# Minibinder design against a bacterial PDZ domain-containing protein

Target: PDZ domain-containing protein, from Bacteria

Target sequence: MAIAVDKLSAKPEFTKIVAQSNEGKSMGSVKVYVGTIPDYSYSGSGMKISGVKEGGPAEKGGLKAEDIIIKFGENEVKDIYGYMYAMSGYKPGDEVVVIVLRNNEEVPLNITLGSR

Starting binder, 85 residues: SDAAIEAIDPAEAFEGFEIVFLRLLGLEMRRARRRLGKPRLSKREKQRVAARLARRMSPVPERIRRLVLAAQRLRAERRAAGGNQ

Modelled complex:
């Protein structure tokens, strides 16, 4: 369901941006898939997750609910945009080290990125 | 409507936003390369492009957050009232 995206697409500038995005398929990063589910109540540094998609790259790589992603490859992750920016540097099939805070400890996880 | 709100899946909402952001970032990167006359952007240039896009889209995560929380609240109220939903 994309109700939130549909409501946002009502803005004129957003509609123009979405129409243009069909020409952006030349970059492999658009297809990169990790399978995280953000914790929408979290407002601290990093990107906290509430869970992972069953059978997805995040689950297979050992990401778990309540993890706070703080680094994705060579990029610090300070918010959801930092997370998505970091993904843009990769292709499906790439392996990346993702560092999370889990029980107040930094835990490195090796994630094999998927394709959407 | 309440039915449309209750149907919101947090994972699907984020996936949709993720797809849109990554597509727009790719477009903005190409525009920047063309504007600067360069085949590749430096790390700092990429970060500036991403930051500008993030500012333009800054209301989107909050709107998604509000809709997801509203959907969760409606589902919980239905269960507390003894319904099957």
């Amino acid at each position: 369901m994309a109700i939130a995206v549909d409501k946002l697409s009502a803005k004129p500038e957003f509609t123009k941006i979405v129409a243009q995005s069909n020409e952006g398929k030349s970059m492999g990063s658009v297809k990169v898939y990790v399978g995280t589910i953000p914790d929408y109540s979290y407002s601290g540094s990093g990107m906290k997750i509430s869970g992972v998609k069953e059978g997805g790259p995040a689950e297979k790589g050992g990401l778990k609910a309540e993890d706070i992603i703080i680094k994705f490859g060579e990029n610090e992750v300070k918010d959801i945009y930092g997370y998505m920016y970091a993904m843009s540097g990769y292709k499906p099939g790439d392996e990346v080290v993702v560092i999370v805070l889990r029980n107040n400890e930094e835990v490195p996880l090796n994630i094999t990125l998927g394709s959407r | 409507s309440d039915a449309a709100i209750e149907a919101i899946d947090p994972a699907e909402a984020f996936e949709g936003f993720e797809i849109v952001f990554l597509r727009l970032l790719g477009l903005e990167m190409r525009r920047a390369r063309r504007r600067l006359g360069k085949p590749r952007l430096s790390k700092r240039e990429k970060q500036r492009v991403a930051a500008r896009l993030a500012r333009r889209m800054s209301p989107v995560p909050e709107r998604i957050r509000r809709l997801v929380l509203a959907a969760q609240r409606l589902r919980a109220e239905r269960r507390a009232a003894g319904g099957n939903q």

All the structures and binding outcomes below were computed; none of them was measured.

## 1. E12W/S58V

The first round changed two binder positions in the starting design, which served as the running best. E12, in helix 2, packed against target M1. S58, in helix 3, only grazed target Y81. The substitutions put a large aromatic ring at 12 and a small hydrophobic side chain at 58.

The pair was predicted to impair binding, so the starting design remained the running best. W12 moved its contact from M1 to target V5, while V58 still only grazed Y81. The contacts did not show why the design lost ground, and the two substitutions could not be separated.

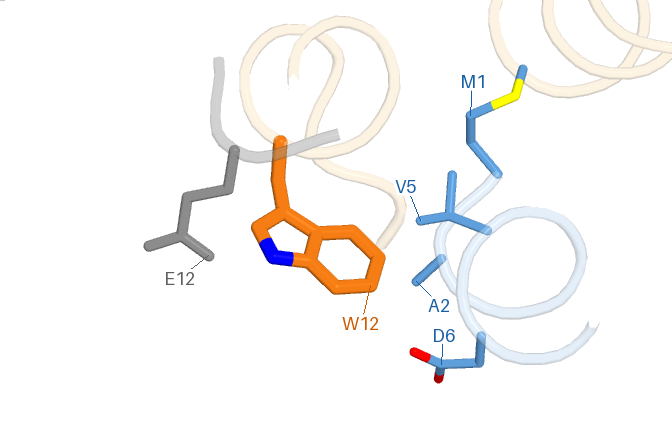
Close-up of E12W, with the old side chain in gray, the new one in orange and target residues M1, A2, V5 and D6 in blue. Dashes in these pictures mark polar contacts in a single prediction; only those that persist from model to model count as bonds in the text.

## 2. L25W/Q47M

Both of these positions faced target Y85. L25 reached it from helix 2 and Q47 from helix 3. L25W exchanged a leucine for a much larger aromatic residue, and Q47M replaced a polar side chain with a hydrophobic one.

Predicted binding was weaker than for the running best, which was kept. The model did not settle on a reliable placement for the variant, so its new contacts could not be read. Tryptophan's extra bulk may have been hard to fit where leucine had sat, but Q47M changed the same neighborhood and could have shared the blame.

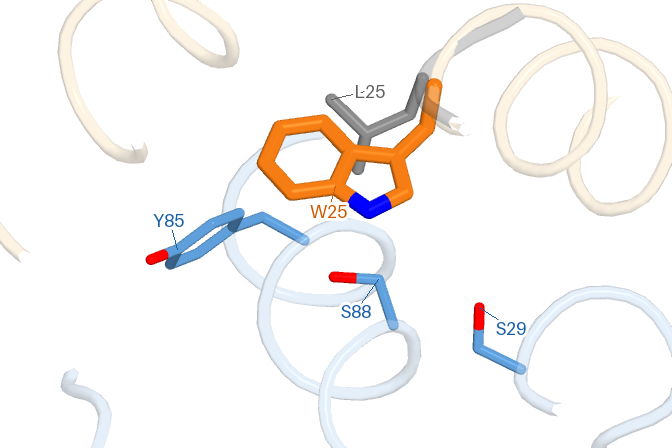
Close-up of L25W, with the variant laid onto the earlier design's pose and target residues S29, Y85 and S88 shown.

## 3. A4V/F21L

A4, in helix 1, lightly touched target I3. F21, in helix 2, packed its ring against target Y81 and M84. A4V added a little bulk at the edge of the interface, while F21L removed an aromatic ring from a hydrophobic contact.

This design ranked far lower than the running best and was dropped. No trustworthy complex emerged for it. The likelier cause was F21L, since leucine is smaller than phenylalanine and has no ring to set against Y81, but the round did not test it alone.

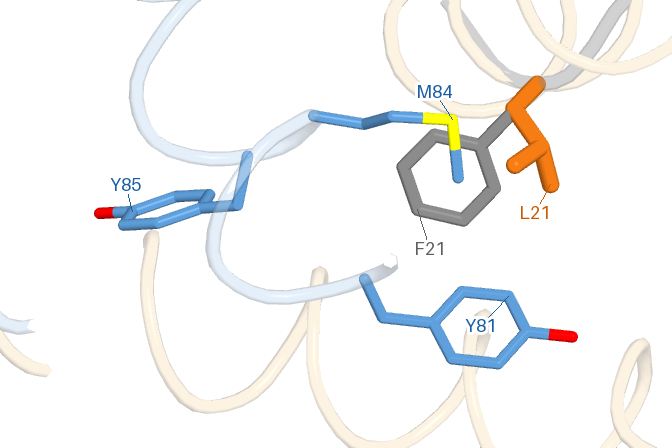
Close-up of F21L, with the variant laid onto the earlier design's pose and target residues Y81, M84 and Y85 shown.

## 4. F17N/A54L

F17, in helix 2, packed on target Y81 and M84, the same pair that F21 touched. A54, across in helix 3, also packed on Y81. F17N put a polar side chain in place of the ring, and A54L enlarged a small residue.

The variant was much less likely to bind, by the model, and the running best stood. Its predicted position was too uncertain to list new contacts. Asparagine is a poor chemical match for a greasy site beside Y81 and M84, which may explain much of the loss, though the larger L54 might also have contributed.

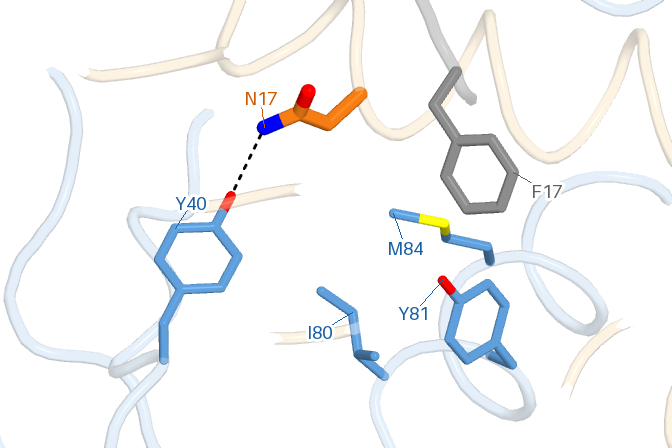
Close-up of F17N, with target residues Y40, I80, Y81 and M84 shown.

## 5. F14W/K46R

F14, in helix 2, packed on target P38, I80 and Y83. K46, in helix 3, lay against target Y85. Both substitutions were conservative: one aromatic residue for another, and one positive charge for another.

Predicted affinity was essentially unchanged, and the running best was not replaced. W14 held on to P38 and I80 but exchanged Y83 for Y40, and R46 still packed on Y85. Elsewhere, binder V20 gained a contact with target V18. Keeping the aromatic character at 14 and the charge at 46 probably preserved most of what each residue had offered.

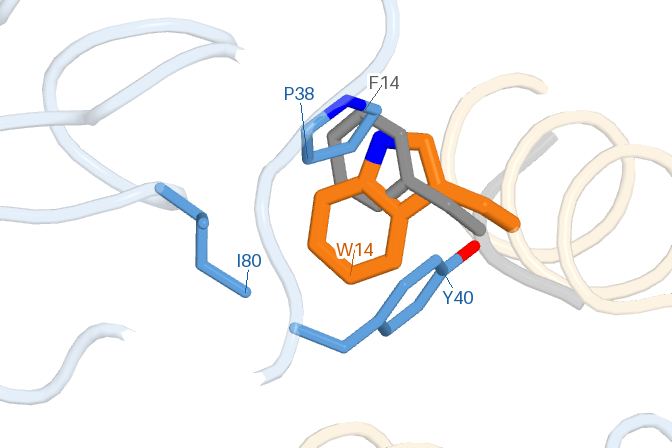
Close-up of F14W, with the old binder laid onto the new pose and target residues P38, Y40 and I80 shown.

## 6. I19V/A54G

I19, in helix 2, packed on target R116, and A54, in helix 3, packed on target Y81. Each substitution made a hydrophobic side chain smaller, with glycine leaving none at all beyond a hydrogen.

The pair ranked lower than the running best, which carried on unchanged. V19 still met R116. The backbone of G54 formed a hydrogen bond to Y81, while the one from the backbone of M57 to the same tyrosine disappeared. Binder E15 gained a hydrogen bond and packing at target Y33, and F14 gained M84. These gains did not rescue the design, perhaps because both edits gave up hydrophobic surface.

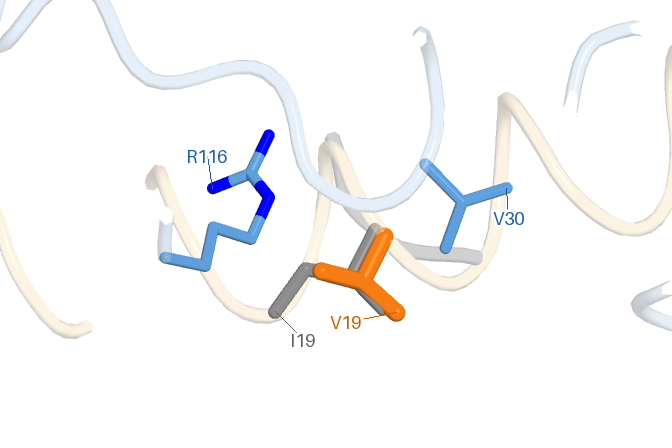
Close-up of I19V, with target residues V30 and R116 shown.

## 7. A7E/P10E

A7, in helix 1, had no lasting contact with the target. P10, at the start of helix 2, came only marginally close to target I37. Both became glutamate, adding two negative charges to this end of the binder.

By the model, the variant was about as likely to bind as the running best, so nothing was carried forward. E7 remained without a stable partner, and E10 made only slight contact with I37 and Y40. The whole binder shifted in its predicted pose. With so little contact at either position before or after, a small effect was unsurprising.

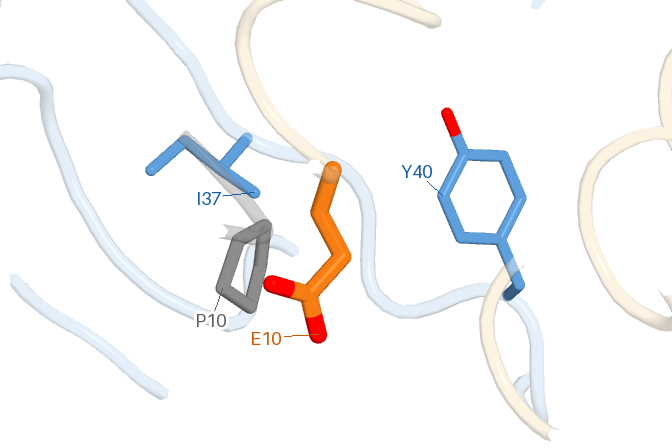
Close-up of P10E, with target residues I37 and Y40 shown.

## 8. S58R/R63M

S58 again lay at the margin of target Y81. R63, also in helix 3, sat near target K11, which has the same positive charge. S58R added a positive charge, and R63M took one away from beside K11.

Predicted binding stayed level, and the running best was retained. R58 was still marginal to Y81, whereas M63 packed on target V5. Removing the like charge near K11 should have eased some repulsion, but no net benefit appeared with S58R present.

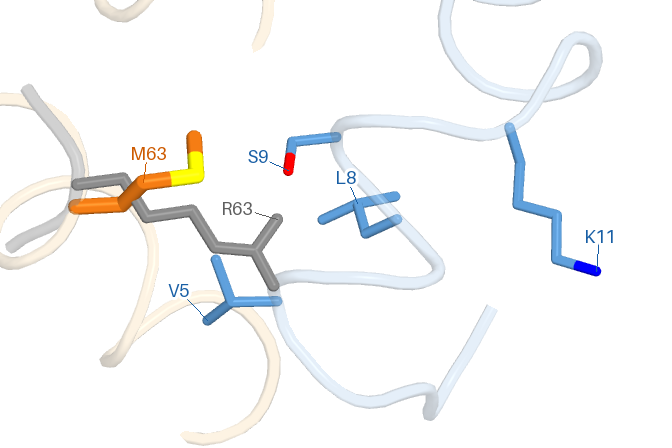
Close-up of R63M, with target residues V5, L8, S9 and K11 shown.

## 9. R30S/A54G

R30, toward the end of helix 2, made a light contact with target M27. A54 packed on target Y81. R30S replaced a long charged side chain with a short neutral one, and A54G returned, this time with a different partner.

The substitutions were predicted to impair binding, leaving the running best in place. The variant had no dependable predicted complex from which to read contacts. A54G had now been in two weaker designs, consistent with a need for some side chain against Y81, although each time another edit came with it.

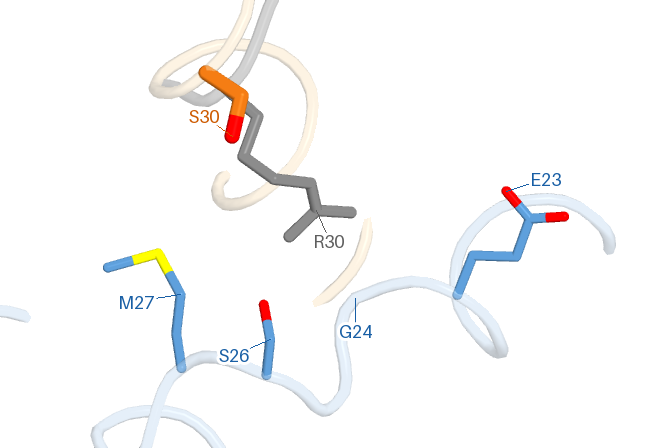
Close-up of R30S, with the variant laid onto the earlier design's pose and target residues E23, G24, S26 and M27 shown.

## 10. A4Q/F14V

A4 touched target I3 only lightly, while F14 packed on target P38, I80 and Y83. A4Q brought in a longer, polar side chain, and F14V a smaller hydrophobic one without a ring.

Predicted affinity was lower than the running best's, so neither change was kept. Q4 packed more fully on I3. V14 kept P38 and gained Y40 but lost I80 and Y83. Binder I64 and L67 both gained target L8, and E18 lost M87. Valine's smaller size may have left it with too little to offer at 14, since it brought neither a ring nor a polar group.

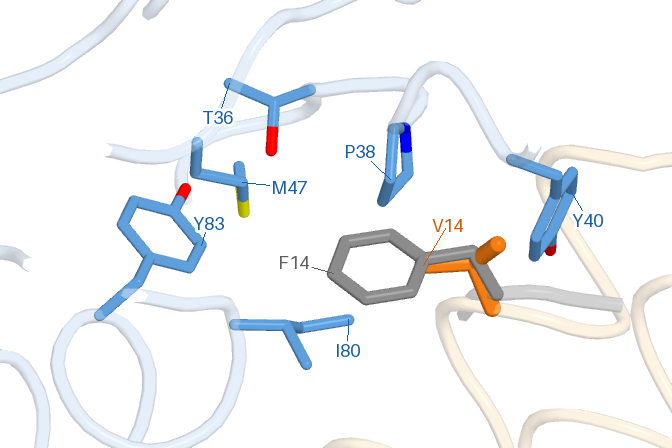
Close-up of F14V, with target residues T36, P38, Y40, M47, I80 and Y83 shown.

## 11. K46F/S58R

K46 packed on target Y85 from helix 3, and S58 sat beside target Y81 with little contact. K46F replaced a positive charge with an aromatic ring. S58R had already appeared in round 8.

This variant fell far below the running best in predicted binding and was set aside. Its pose could not be relied on. S58R had accompanied a neutral result in round 8, so suspicion fell on K46F. Losing the charge is one possible reason, since K46R had kept it without harm in round 5, also as part of a pair.

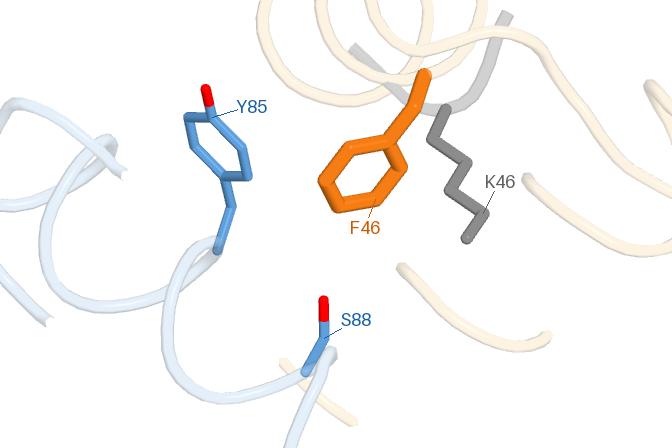
Close-up of K46F, with target residues Y85 and S88 shown.

## 12. E18D/I64V

E18, in helix 2, packed on target M84, M87 and R116 and formed a salt bridge with R116. I64, in helix 3, packed on target Y40. Each substitution kept the chemical character of the residue but shortened or trimmed the side chain.

The design was less likely to bind than the running best, by the model, and was not adopted. D18 retained the salt bridge and both methionines but no longer packed on R116. V64 still reached Y40. F14 gained M84, and the backbone of S58 gained a hydrogen bond to Y81. The shorter aspartate may have covered R116 less well, but I64V could also have played a part.

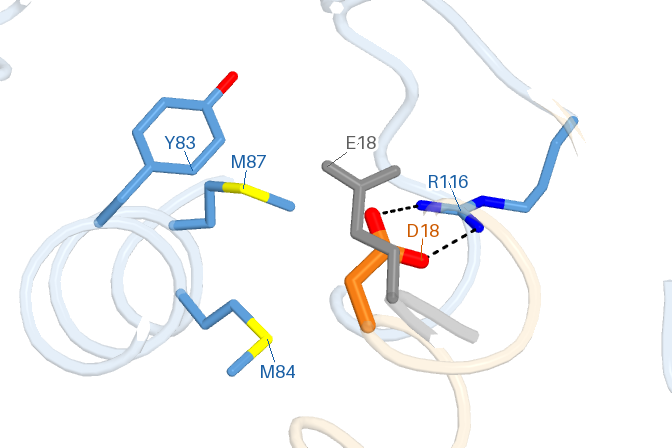
Close-up of E18D, with target residues Y83, M84, M87 and R116 shown.

## 13. Q47E/Q72L

Q47, in helix 3, packed on target Y85. Q72, farther along the same helix, had no steady contact with the target. Q47E introduced a negative charge at nearly the same size, and Q72L made a polar position hydrophobic.

The pair was predicted to improve binding, and both substitutions were carried into the new running best. E47 still packed on Y85, and L72 still had no lasting target contact. New salt bridges joined binder E12 to target K53 and binder R30 to target E23, while L69 gained Y40. F14 lost Y83, and I64 lost Y40. Most of the change lay away from the edited residues, so the contacts did not say which one helped.

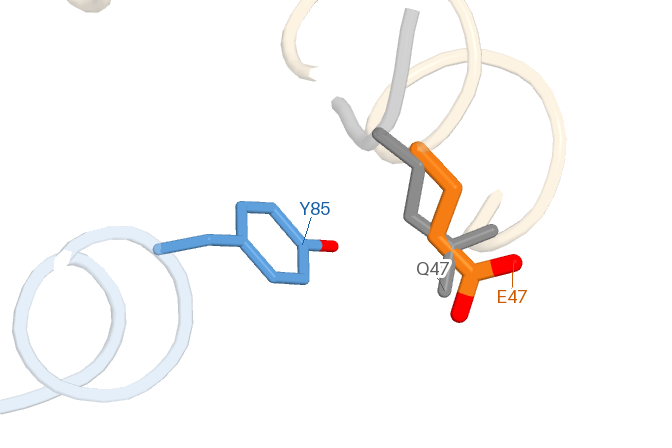
Close-up of Q47E, with target residue Y85 shown.

## 14. E18D/L24A

In the new running best, E18 packed on target M84 and paired with R116 in a salt bridge. L24, also in helix 2, packed on target I17. E18D was tried again, now alongside L24A, which cut a leucine back to a single methyl group.

Predicted binding was far weaker, and the running best held. D18 kept both M84 and the salt bridge, but A24 made only faint contact with I17 and S21. E12 lost its salt bridge with K53, F14 exchanged Y40 for Y83 and M84, and R23 lost V30. The reduced hydrophobic surface at 24 probably mattered, though E18D had now been present in two losing designs.

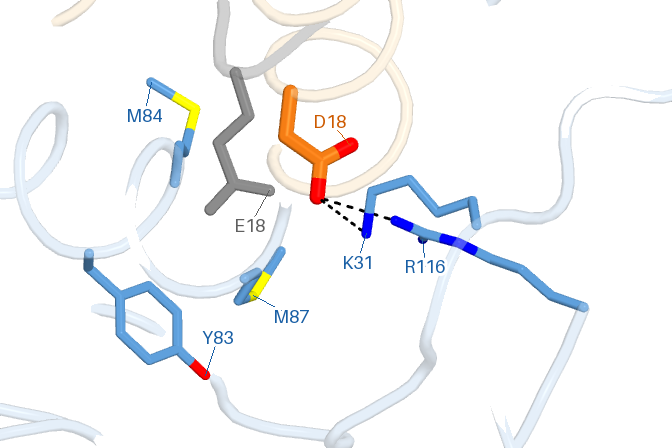
Close-up of E18D, with target residues K31, Y83, M84, M87 and R116 shown.

## 15. I19W/M57W

I19 packed on target R116. M57, in helix 3, packed on target F14, and its backbone formed a hydrogen bond to Y81. Both side chains were replaced by tryptophan, the largest of the standard residues.

The double substitution ranked far lower than the running best and went no further. W19 left R116 for target S21 and K31. W57 moved from F14 to L8 while keeping its backbone hydrogen bond. Nearby in helix 2, L22 lost V30, R23 lost S21, and R30 lost its salt bridge with E23. The added bulk may have disturbed these neighbors, but the round did not show which tryptophan was responsible.

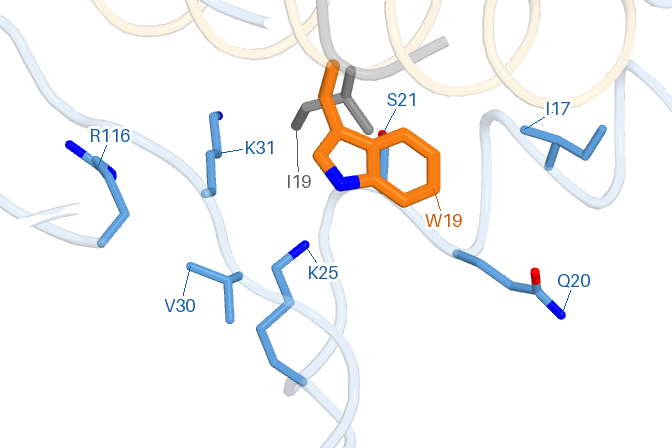
Close-up of I19W, with target residues I17, Q20, S21, K25, V30, K31 and R116 shown.

## 16. F14N/P61W

The binder's F14 packed on target Y40 and I80, and P61, in helix 3, packed on target I80 and Y81. F14N exchanged a ring for a small polar side chain, while P61W put a large aromatic residue in place of proline.

Predicted affinity was far higher, and both substitutions entered the new running best. The side chain of N14 formed a hydrogen bond to the backbone of target T36, its own backbone formed another to Y40, and it packed on P38. W61 kept I80 and Y81 and added Y40. P10 gained Y40, V20 exchanged target F14 for S21, and R23 gained K25; E12 lost its salt bridge with K53, and L27 lost I17. A polar group at 14 and a broad aromatic one at 61 plausibly suited their surroundings, but the credit belonged to the pair.

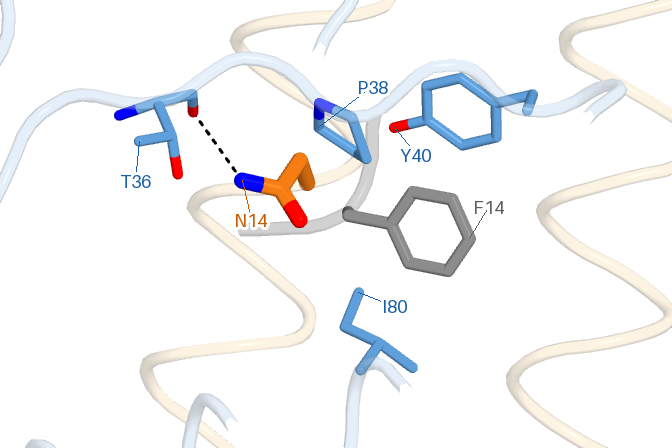
Close-up of F14N, with target residues T36, P38, Y40 and I80 shown.

## 17. L27H/A54V

L27, in helix 2, packed on target E23 and G24, and A54 packed on target Y81. L27H introduced a polar ring, and A54V modestly enlarged the hydrophobic side chain at 54.

The outcome was level with the running best, which was left as it was. H27 had no steady target contact, while V54 stayed against Y81. Binder I8 gained target L8, and M57 lost I17. Losing L27's contacts had little predicted cost in this pairing, and valine's small increase in size seemed tolerable.

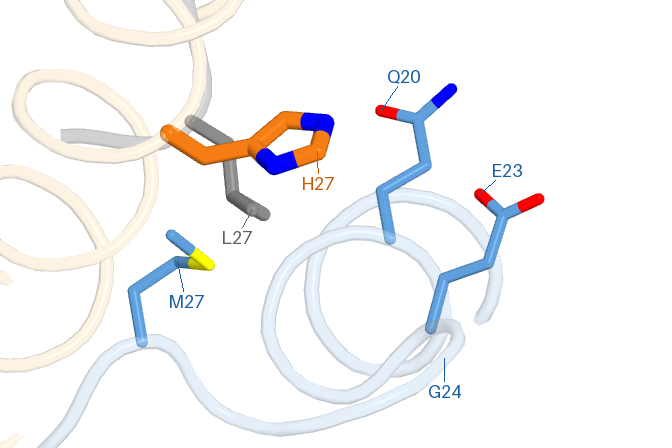
Close-up of L27H, with target residues Q20, E23, G24 and M27 shown.

## 18. E12Y/A50N

E12 had no steady target contact in the running best, and A50, in helix 3, packed on target Y85. E12Y added an aromatic side chain, and A50N added a polar one.

The model saw no real difference in binding, and the running best was kept. Y12 made slight contact with target K53. The side chain of N50 formed a hydrogen bond to the backbone of Y81 and still packed on Y85. The pose shifted: E15 gained a salt bridge with K53, but P10 lost Y40, V20 lost S21 and R23 lost K25. The new polar contacts may simply have been offset by these losses.

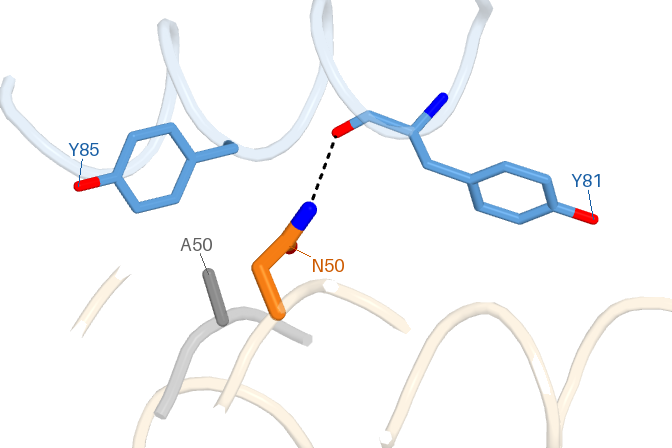
Close-up of A50N, with target residues Y81 and Y85 shown.

## The final design

The overall best was the design from round 16, which carried Q47E, Q72L, F14N and P61W. It ranked far higher than the starting design in predicted binding, and its interface was modelled with confidence.

Final binder: SDAAIEAIDPAEANEGFEIVFLRLLGLEMRRARRRLGKPRLSKREKERVAARLARRMSPVWERIRRLVLAALRLRAERRAAGGNQ

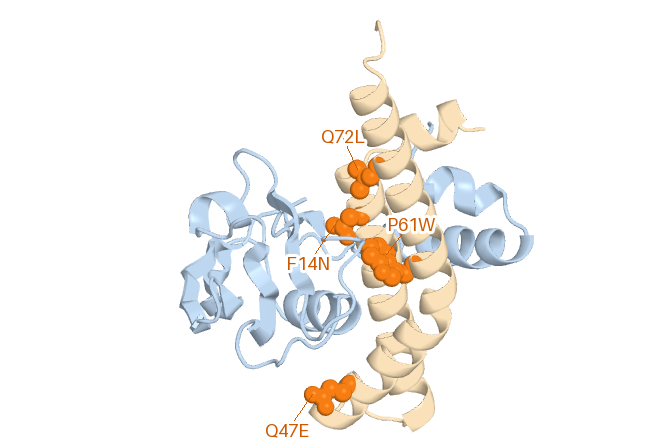
The whole final complex, with the target in pale blue, the binder in pale orange and the side chains that differ from the start as orange spheres.

## What this target wants from a binder

The predictions favored a hydrophobic face on helix 2. F17 and F21 both packed on target Y81 and M84, and the designs that lost either ring fell far behind, though always with a second edit present. L24 and L25 called for similar care: cutting 24 to alanine or enlarging 25 to tryptophan accompanied weaker predictions. At 19, isoleucine was the safest choice seen, as both the smaller valine and the larger tryptophan came with losses.

Beside that face, E18 answered the positive charge of target R116. Aspartate kept the salt bridge but appeared only in weaker designs, so the longer acid was favored, with some doubt because its partners also changed.

Position 14 did not simply need bulk. Tryptophan was neutral there and valine accompanied a loss, while asparagine, which could hydrogen-bond to the backbone of T36, was part of the largest gain. Its partner W61 spread over Y40, I80 and Y81, making a large aromatic side chain at 61 a good starting point, ideally with N14.

Around target Y85, a positive charge at 46 and a glutamate at 47 were favored over the hydrophobic replacements tried. Near Y81, position 54 suited a small side chain: alanine worked, valine was tolerated, and glycine and leucine appeared only in losing pairs. Positions 7, 10 and 58 had little contact with the target, and changes there gave no predicted gain.

The main things to avoid were polar replacements at the F17 site, trimmed leucines on helix 2, and tryptophan placed where a mid-sized side chain already fit. Most of these lessons rest on paired substitutions, so testing each one alone would be the natural way to firm them up.